Mutations in a minibinder against dTDP-4-dehydrorhamnose 3,5-epimerase

The target was dTDP-4-dehydrorhamnose 3,5-epimerase from Leptospira kmetyi.

Target sequence: MVPGAVKAWKRHRRQTQNLTVPIGRVRFAIWDDREDSPTRGTVYMVELGRPDHYRRLRIPAGLWYGFCCLSPQPALIANCADLPHDPHDAELRPQDDARIPYSW

Starting binder sequence: HHHRRRRLVNLQIIIMVNKRDLRRQGRSSIERLIRKMLRLFLGSDGGSEEEIDRIVEFPLDPEEDSDLDFVIFEYTRDVWVDFDDDDDQ

Structure prediction before any mutation:
Amino acid sequence: MVPGAVKAWKRHRRQTQNLTVPIGRVRFAIWDDREDSPTRGTVYMVELGRPDHYRRLRIPAGLWYGFCCLSPQPALIANCADLPHDPHDAELRPQDDARIPYSW
Amino acid sequence: HHHRRRRLVNLQIIIMVNKRDLRRQGRSSIERLIRKMLRLFLGSDGGSEEEIDRIVEFPLDPEEDSDLDFVIFEYTRDVWVDFDDDDDQ
């Protein structure tokens, strides 16, 4: 199966993301590049989707994250961030950024 | 019992659709699926149907992936919600 849609990488300065995948199957990758973090350099991977992985994923501010669709059908990601939209809150990096130790 | 507080939060829906599915199933079939997804997330009251109509009628903001093999539809809005303990993690 050809890899599905990918959207990566984003980091928020202030917002915490609260994500679910009520339809389809999505893999999230989270990279901790925070300067003073005891888990700096770690990439976390988690799959969300029904029926056996339907849960809320919280991504605190400061972490890089991206996701890709794993299911052949369309996927829906629902997110509730804890602060209102602020266009200056987000930073972006290309999905193939060489500094991030993860390949989609 | 914790005090209930109102907070302005950001609600986001992202729908990832393969362009092959758009061509094979037709726009009407994909639109029906998107409406079903939105109803699941936004609820089923009468106000929700009007909001879904507006989302489907207006182009979603296609990010820089419009030339790829897929389309990402994104809807976002700020909403007031009651705040409880699960929001503190």

All structures and binding effects described here were computed, and experiments might show otherwise.

Step 1. The starting design served as the first template. N10I replaced a first-strand asparagine that made backbone hydrogen bonds with target Ala81 and Leu83 and lay against Pro84 and His85. Relative to the template, the mutation lowered predicted affinity and was dropped. Ile10 could not be placed reliably; a bulky, beta-branched side chain may fit poorly here.

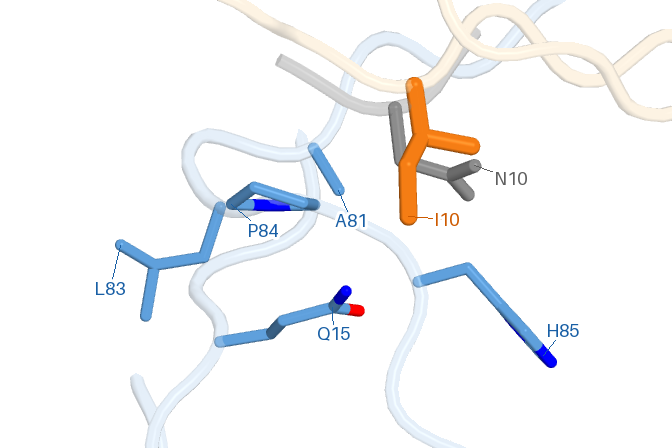
N10I, with the old side chain gray, the new one orange, and target Gln15, Ala81, Leu83, Pro84 and His85 blue. Here and below, any dashes link polar atoms that lie close in one sampled model; a bond that most other predictions lack is treated as absent in the text.

Step 2. I15V+D78N altered Ile15, which touched target Leu76, and Asp78, which met target Pro84 and hydrogen-bonded to the His85 backbone. Set against the template, the variant was indistinguishable in predicted binding and was not kept. These contacts all persisted, suggesting that the hydrogen bond needed no charge.

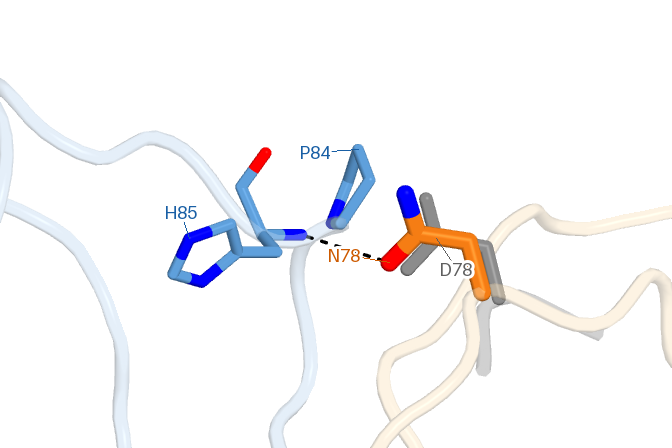
D78N beside target Pro84 and His85.

Step 3. E63V+E74D changed Glu63, a loop residue without a stable target partner, and Glu74, which formed a salt bridge with target Lys7. The variant was predicted to bind about as tightly as the template, which stayed. Val63 remained free, and the shorter Asp74 still reached the lysine.

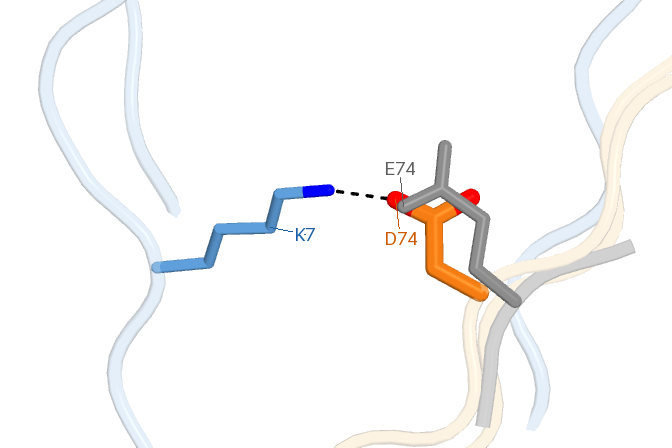
E74D beside target Lys7.

Step 4. L8K+E63D replaced Leu8, which rested on target Pro84, and shortened the unengaged Glu63. Computed affinity held at baseline, leaving the template unchanged. Lys8 still lay against the proline, probably through the hydrocarbon portion of its side chain.

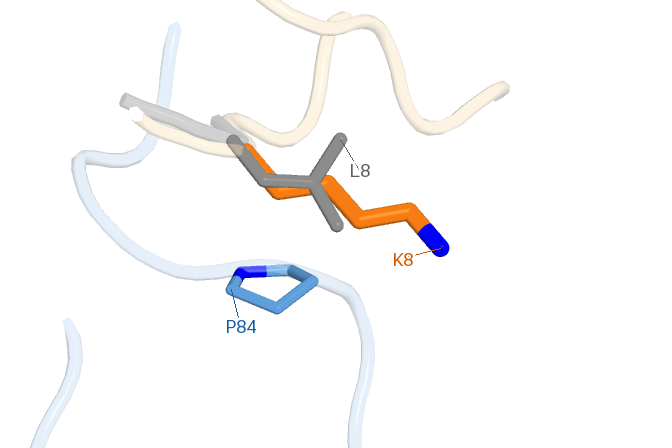
L8K beside target Pro84.

Step 5. D86E lengthened a residue in the binder's acidic tail that had no lasting target contact. Modelled binding matched that of the template, which was retained. Glu86 found no partner either, although binder Asp78 now also leaned on target His85.

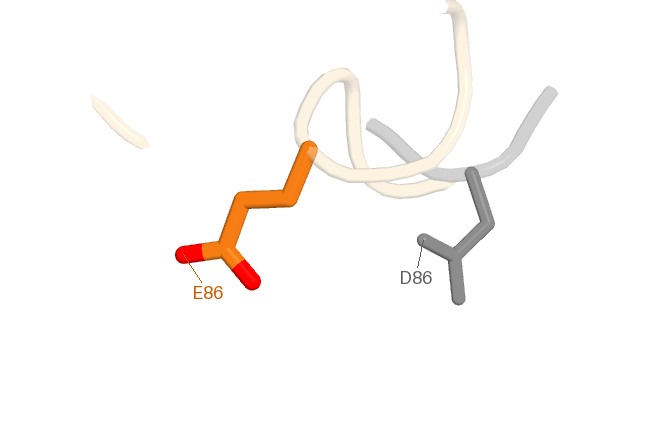
D86E, with the old binder overlaid on the new pose and no target residue near enough to draw.

Step 6. D87N removed the charge from the next tail residue, likewise unengaged. The variant was expected to bind about as tightly as the template and was set aside. Asn87 stayed off the interface, which probably explains the indifference.

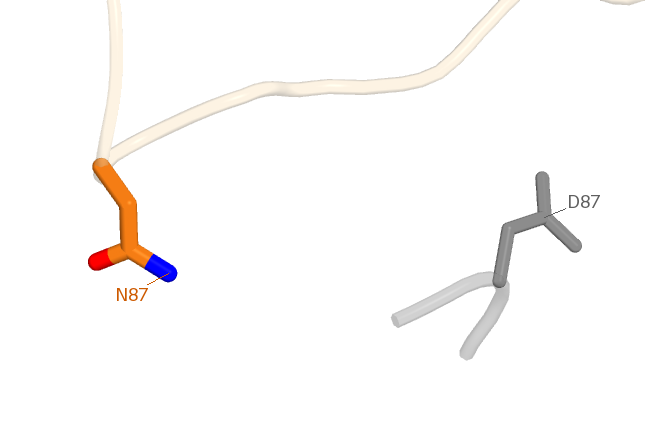
D87N, with the old binder superimposed on the new pose and no target residue within drawing range.

Step 7. N10S+D86N changed the free tail residue Asp86 and Asn10, which adjoined target Ala81, Leu83, Pro84 and His85. The pair kept predicted affinity at baseline, and the template stood. Ser10 lost the His85 contact but preserved the backbone hydrogen bonds, so a small side chain appeared sufficient.

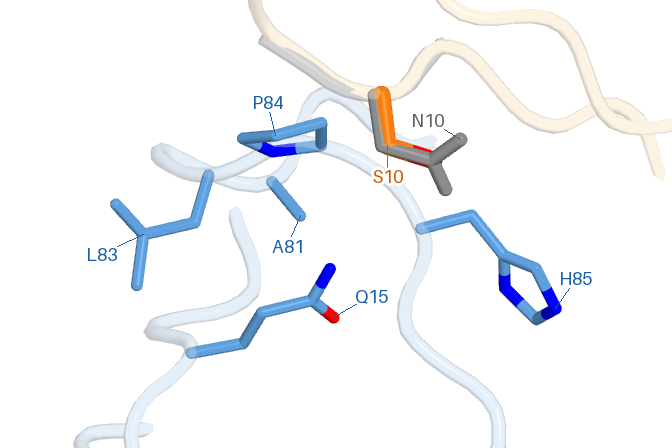
N10S among target Gln15, Ala81, Leu83, Pro84 and His85.

Step 8. N10A+I15L trimmed Asn10, beside target Pro84 and His85, and reshaped Ile15, on target Leu76. Compared with the template, predicted binding was superior, and this variant became the new template. Both positions kept their partners, while binder Val9, Ile13 and Phe41 lost touch with target Cys80, Leu76 and Ala78, respectively. The contacts did not explain the gain, and neither mutation was tested alone.

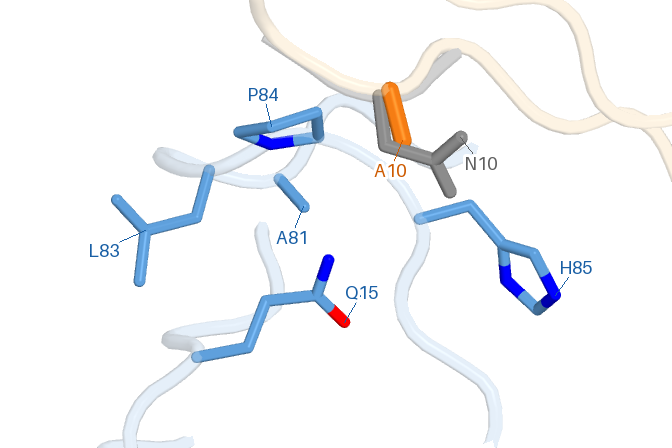
N10A among target Gln15, Ala81, Leu83, Pro84 and His85.

Step 9. F70W enlarged an aromatic residue in the binder's second strand that sat on target Ala5. The variant was modelled to bind about as tightly as the template and was not adopted. Trp70 touched target Gly4, Ala5 and Cys69, and binder Ile72 also reached Ala5, but the broader contact apparently added little.

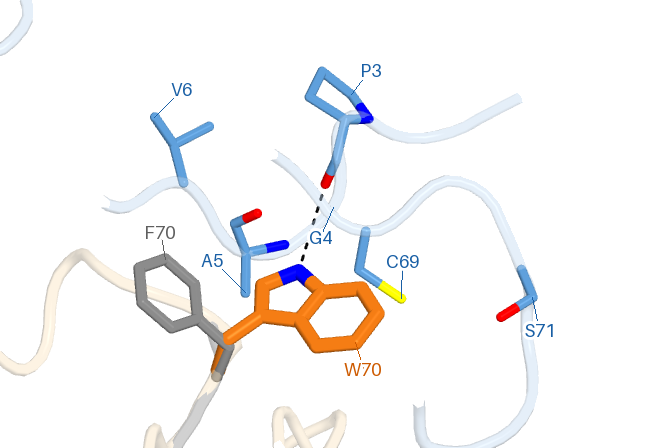
F70W near target Gly4, Ala5 and Cys69.

Step 10. L15T put a small polar residue in place of the leucine on target Leu76. With the template as baseline, it lowered computed affinity and was discarded. Thr15 only grazed target Ala75 and Leu76, although binder Ile13, Phe41 and Ile72 gained contacts. Since isoleucine, valine and leucine had all served, this position probably needed a fully nonpolar side chain.

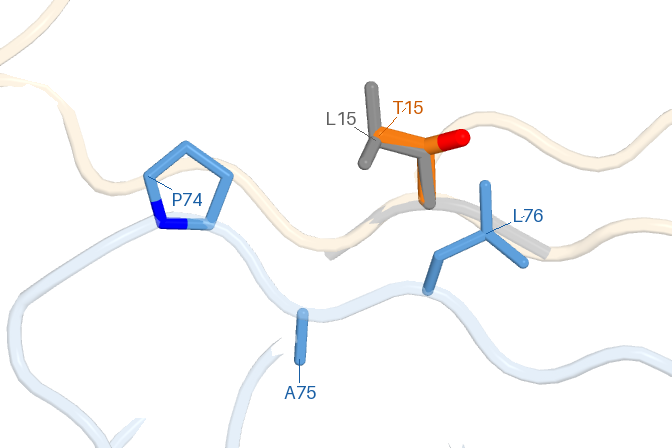
L15T beside target Pro74, Ala75 and Leu76.

Step 11. L8F+D78M replaced Leu8 and Asp78, both against target Pro84, the latter also hydrogen-bonded to the His85 backbone. Predicted binding was inferior to that of the template, which remained. Both new residues met Pro84, and Met78 touched His85 without the hydrogen bond. That loss was a plausible cause, though the bulk of Phe8 could also have contributed.

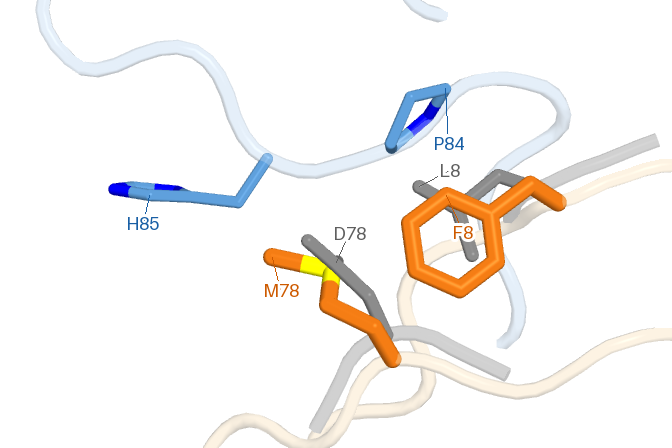
L8F+D78M around target Pro84 and His85.

Step 12. A10S+D21E changed Ala10, against target Pro84 and His85, and Asp21, a first-helix residue that skimmed target Pro72, Gln73 and Pro74. The variant was predicted to bind about as tightly as the template and was not kept. Ser10 again gave up His85 while holding its backbone bonds, and Glu21 settled on Pro72. The effects were presumably small or offsetting.

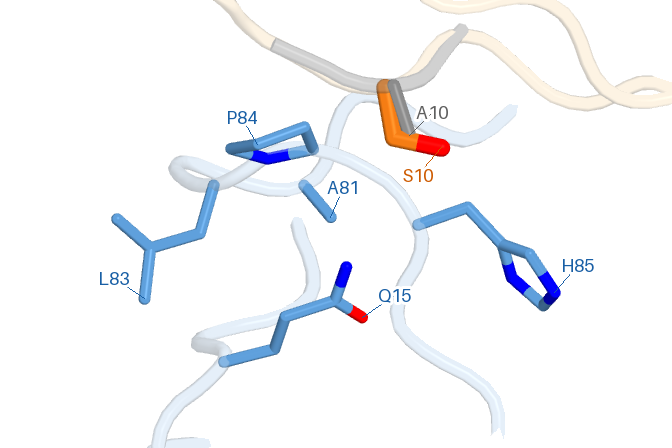
A10S among target Gln15, Ala81, Leu83, Pro84 and His85.

Step 13. N18P replaced a residue late in the binder's first strand that lacked a regular target partner. Modelled affinity stayed at baseline, and the template was unchanged. Pro18 lay against target Gln73 and Pro74, contacts that may have been too peripheral to matter.

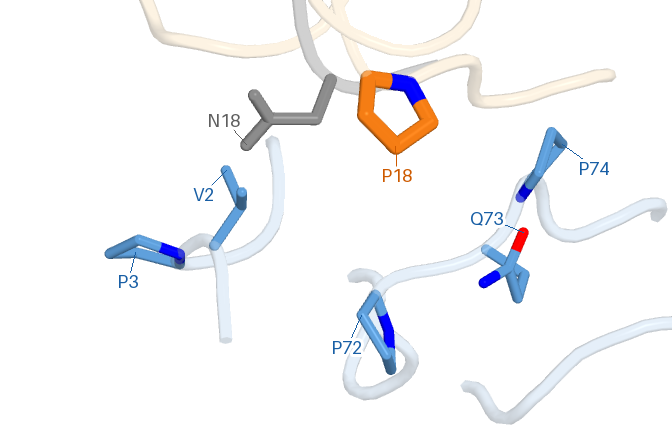
N18P near target Pro72, Gln73 and Pro74.

Step 14. L11E+Q12E placed acids at Leu11, which touched target Cys80, and Gln12, which was hydrogen-bonded to target Asn79 through backbone and side chain. Set against the template, computed binding was indistinguishable, and the pair was left behind. Glu11 merely brushed Asn79 and Cys80, whereas Glu12 kept the hydrogen bonds and nestled against Asn79, perhaps compensating.

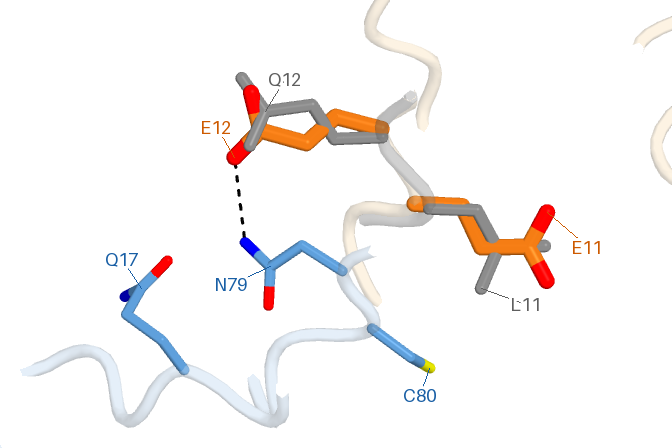
L11E+Q12E beside target Gln17, Asn79 and Cys80.

Step 15. N18R+R20E changed the unengaged Asn18 and Arg20, which made glancing contact with target Val2. The variant was expected to bind about as tightly as the template, which stayed. Neither new residue engaged the target consistently, so their charges probably mattered little.

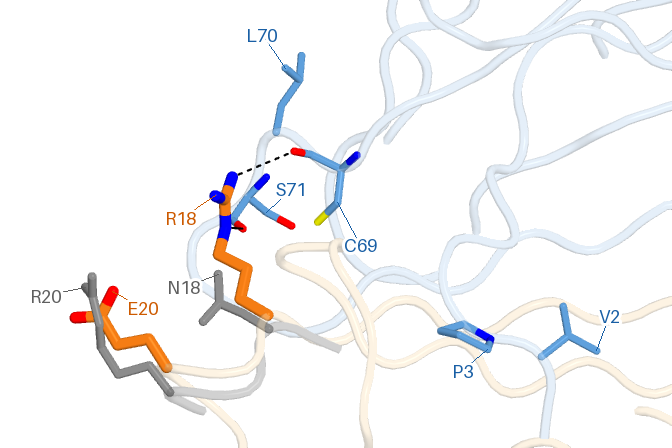
N18R+R20E near target Val2, Pro3, Cys69, Leu70 and Ser71.

Step 16. V9D introduced a carboxylate where Val9 lay against target Asp82. It reduced predicted affinity relative to the template and was dropped. Asp9 touched target Ala81 as well as Asp82; repulsion between the acids and aspartate's low strand propensity were both plausible costs.

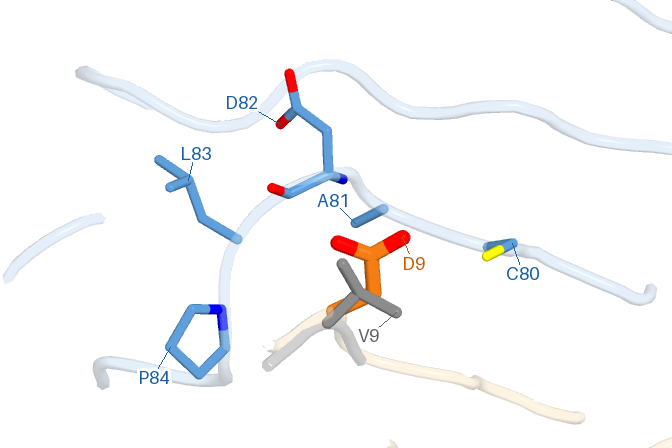
V9D beside target Cys80, Ala81 and Asp82.

Step 17. M37E introduced a carboxylate where Met37, in the binder's second helix, lay against target Ile23 and Leu76. Predicted binding was far superior to that of the template, which this variant replaced. Glu37 kept those contacts, reached target Pro22 and formed a salt bridge with target Arg50. Elsewhere, binder Ile13 gained target Leu76 and Ala78, binder Asp21 gained target Pro72, and binder Met16 lost target Ala5. The likely reason for the gain was that glutamate's methylene groups preserved the packing while its charge paired with the arginine.

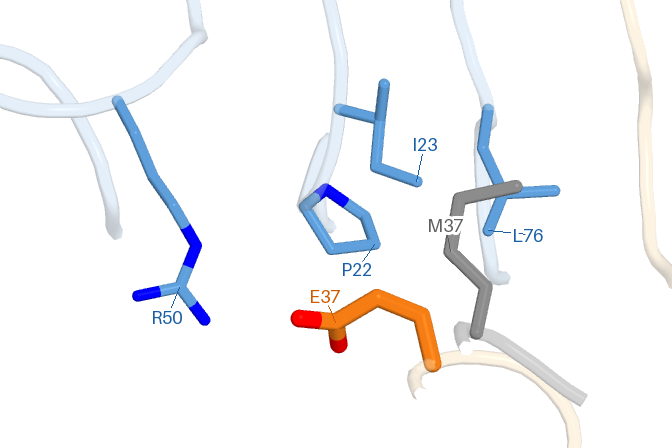
M37E among target Pro22, Ile23, Arg50 and Leu76, with the old binder overlaid on the new pose.

Step 18. Q12N+V17A shortened Gln12, hydrogen-bonded to target Asn79, and Val17, which rested on target Pro74. The variant was predicted to bind less tightly than the template and was discarded. Asn12 kept the backbone pairing but lost the side-chain hydrogen bond, Ala17 still touched Pro74, and several contacts shifted elsewhere. Either the shorter reach of Asn12 or the smaller nonpolar surface of Ala17 could have been responsible.

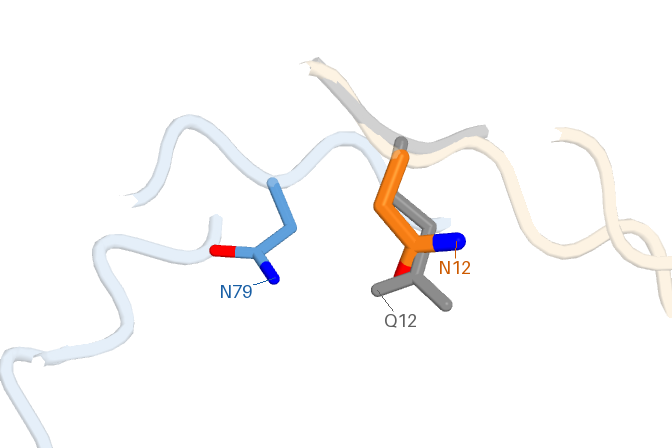
Q12N beside target Asn79.

The best design was that of step 17, carrying N10A+I15L+M37E, and its predicted binding was far better than that of the starting design.

Final binder sequence: HHHRRRRLVALQIILMVNKRDLRRQGRSSIERLIRKELRLFLGSDGGSEEEIDRIVEFPLDPEEDSDLDFVIFEYTRDVWVDFDDDDDQ

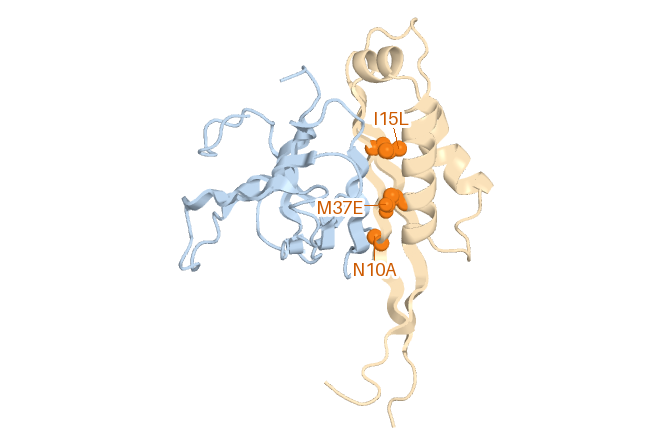
The whole final complex, with the target pale blue, the binder pale orange and the side chains of N10A+I15L+M37E as orange spheres.

The predictions favored a binder strand paired along the target's backbone, with binder Ala10 bonded to target Ala81 and Leu83, Gln12 to Asn79, Ile14 to Ile77, and Met16 to Ala75. Along it they favored a compact residue at position 10, valine over aspartate at 9, and an aliphatic side chain at 15 against target Leu76. Glutamine or glutamate at 12 was long enough to hydrogen-bond with target Asn79.

The largest predicted gain came from glutamate at binder position 37, lying across target Ile23 and Leu76 and pairing with Arg50. On the binder's second strand, either acid at 74 paired with target Lys7, and aspartate or asparagine at 78 bonded to the target's His85 backbone.

The predictions disfavored isoleucine at 10, threonine at 15 and aspartate at 9, along with L8F+D78M and Q12N+V17A, each of which removed a side-chain hydrogen bond. Mutations in the binder's loop and tail, and extra contacts from positions 18 and 70, brought no predicted benefit.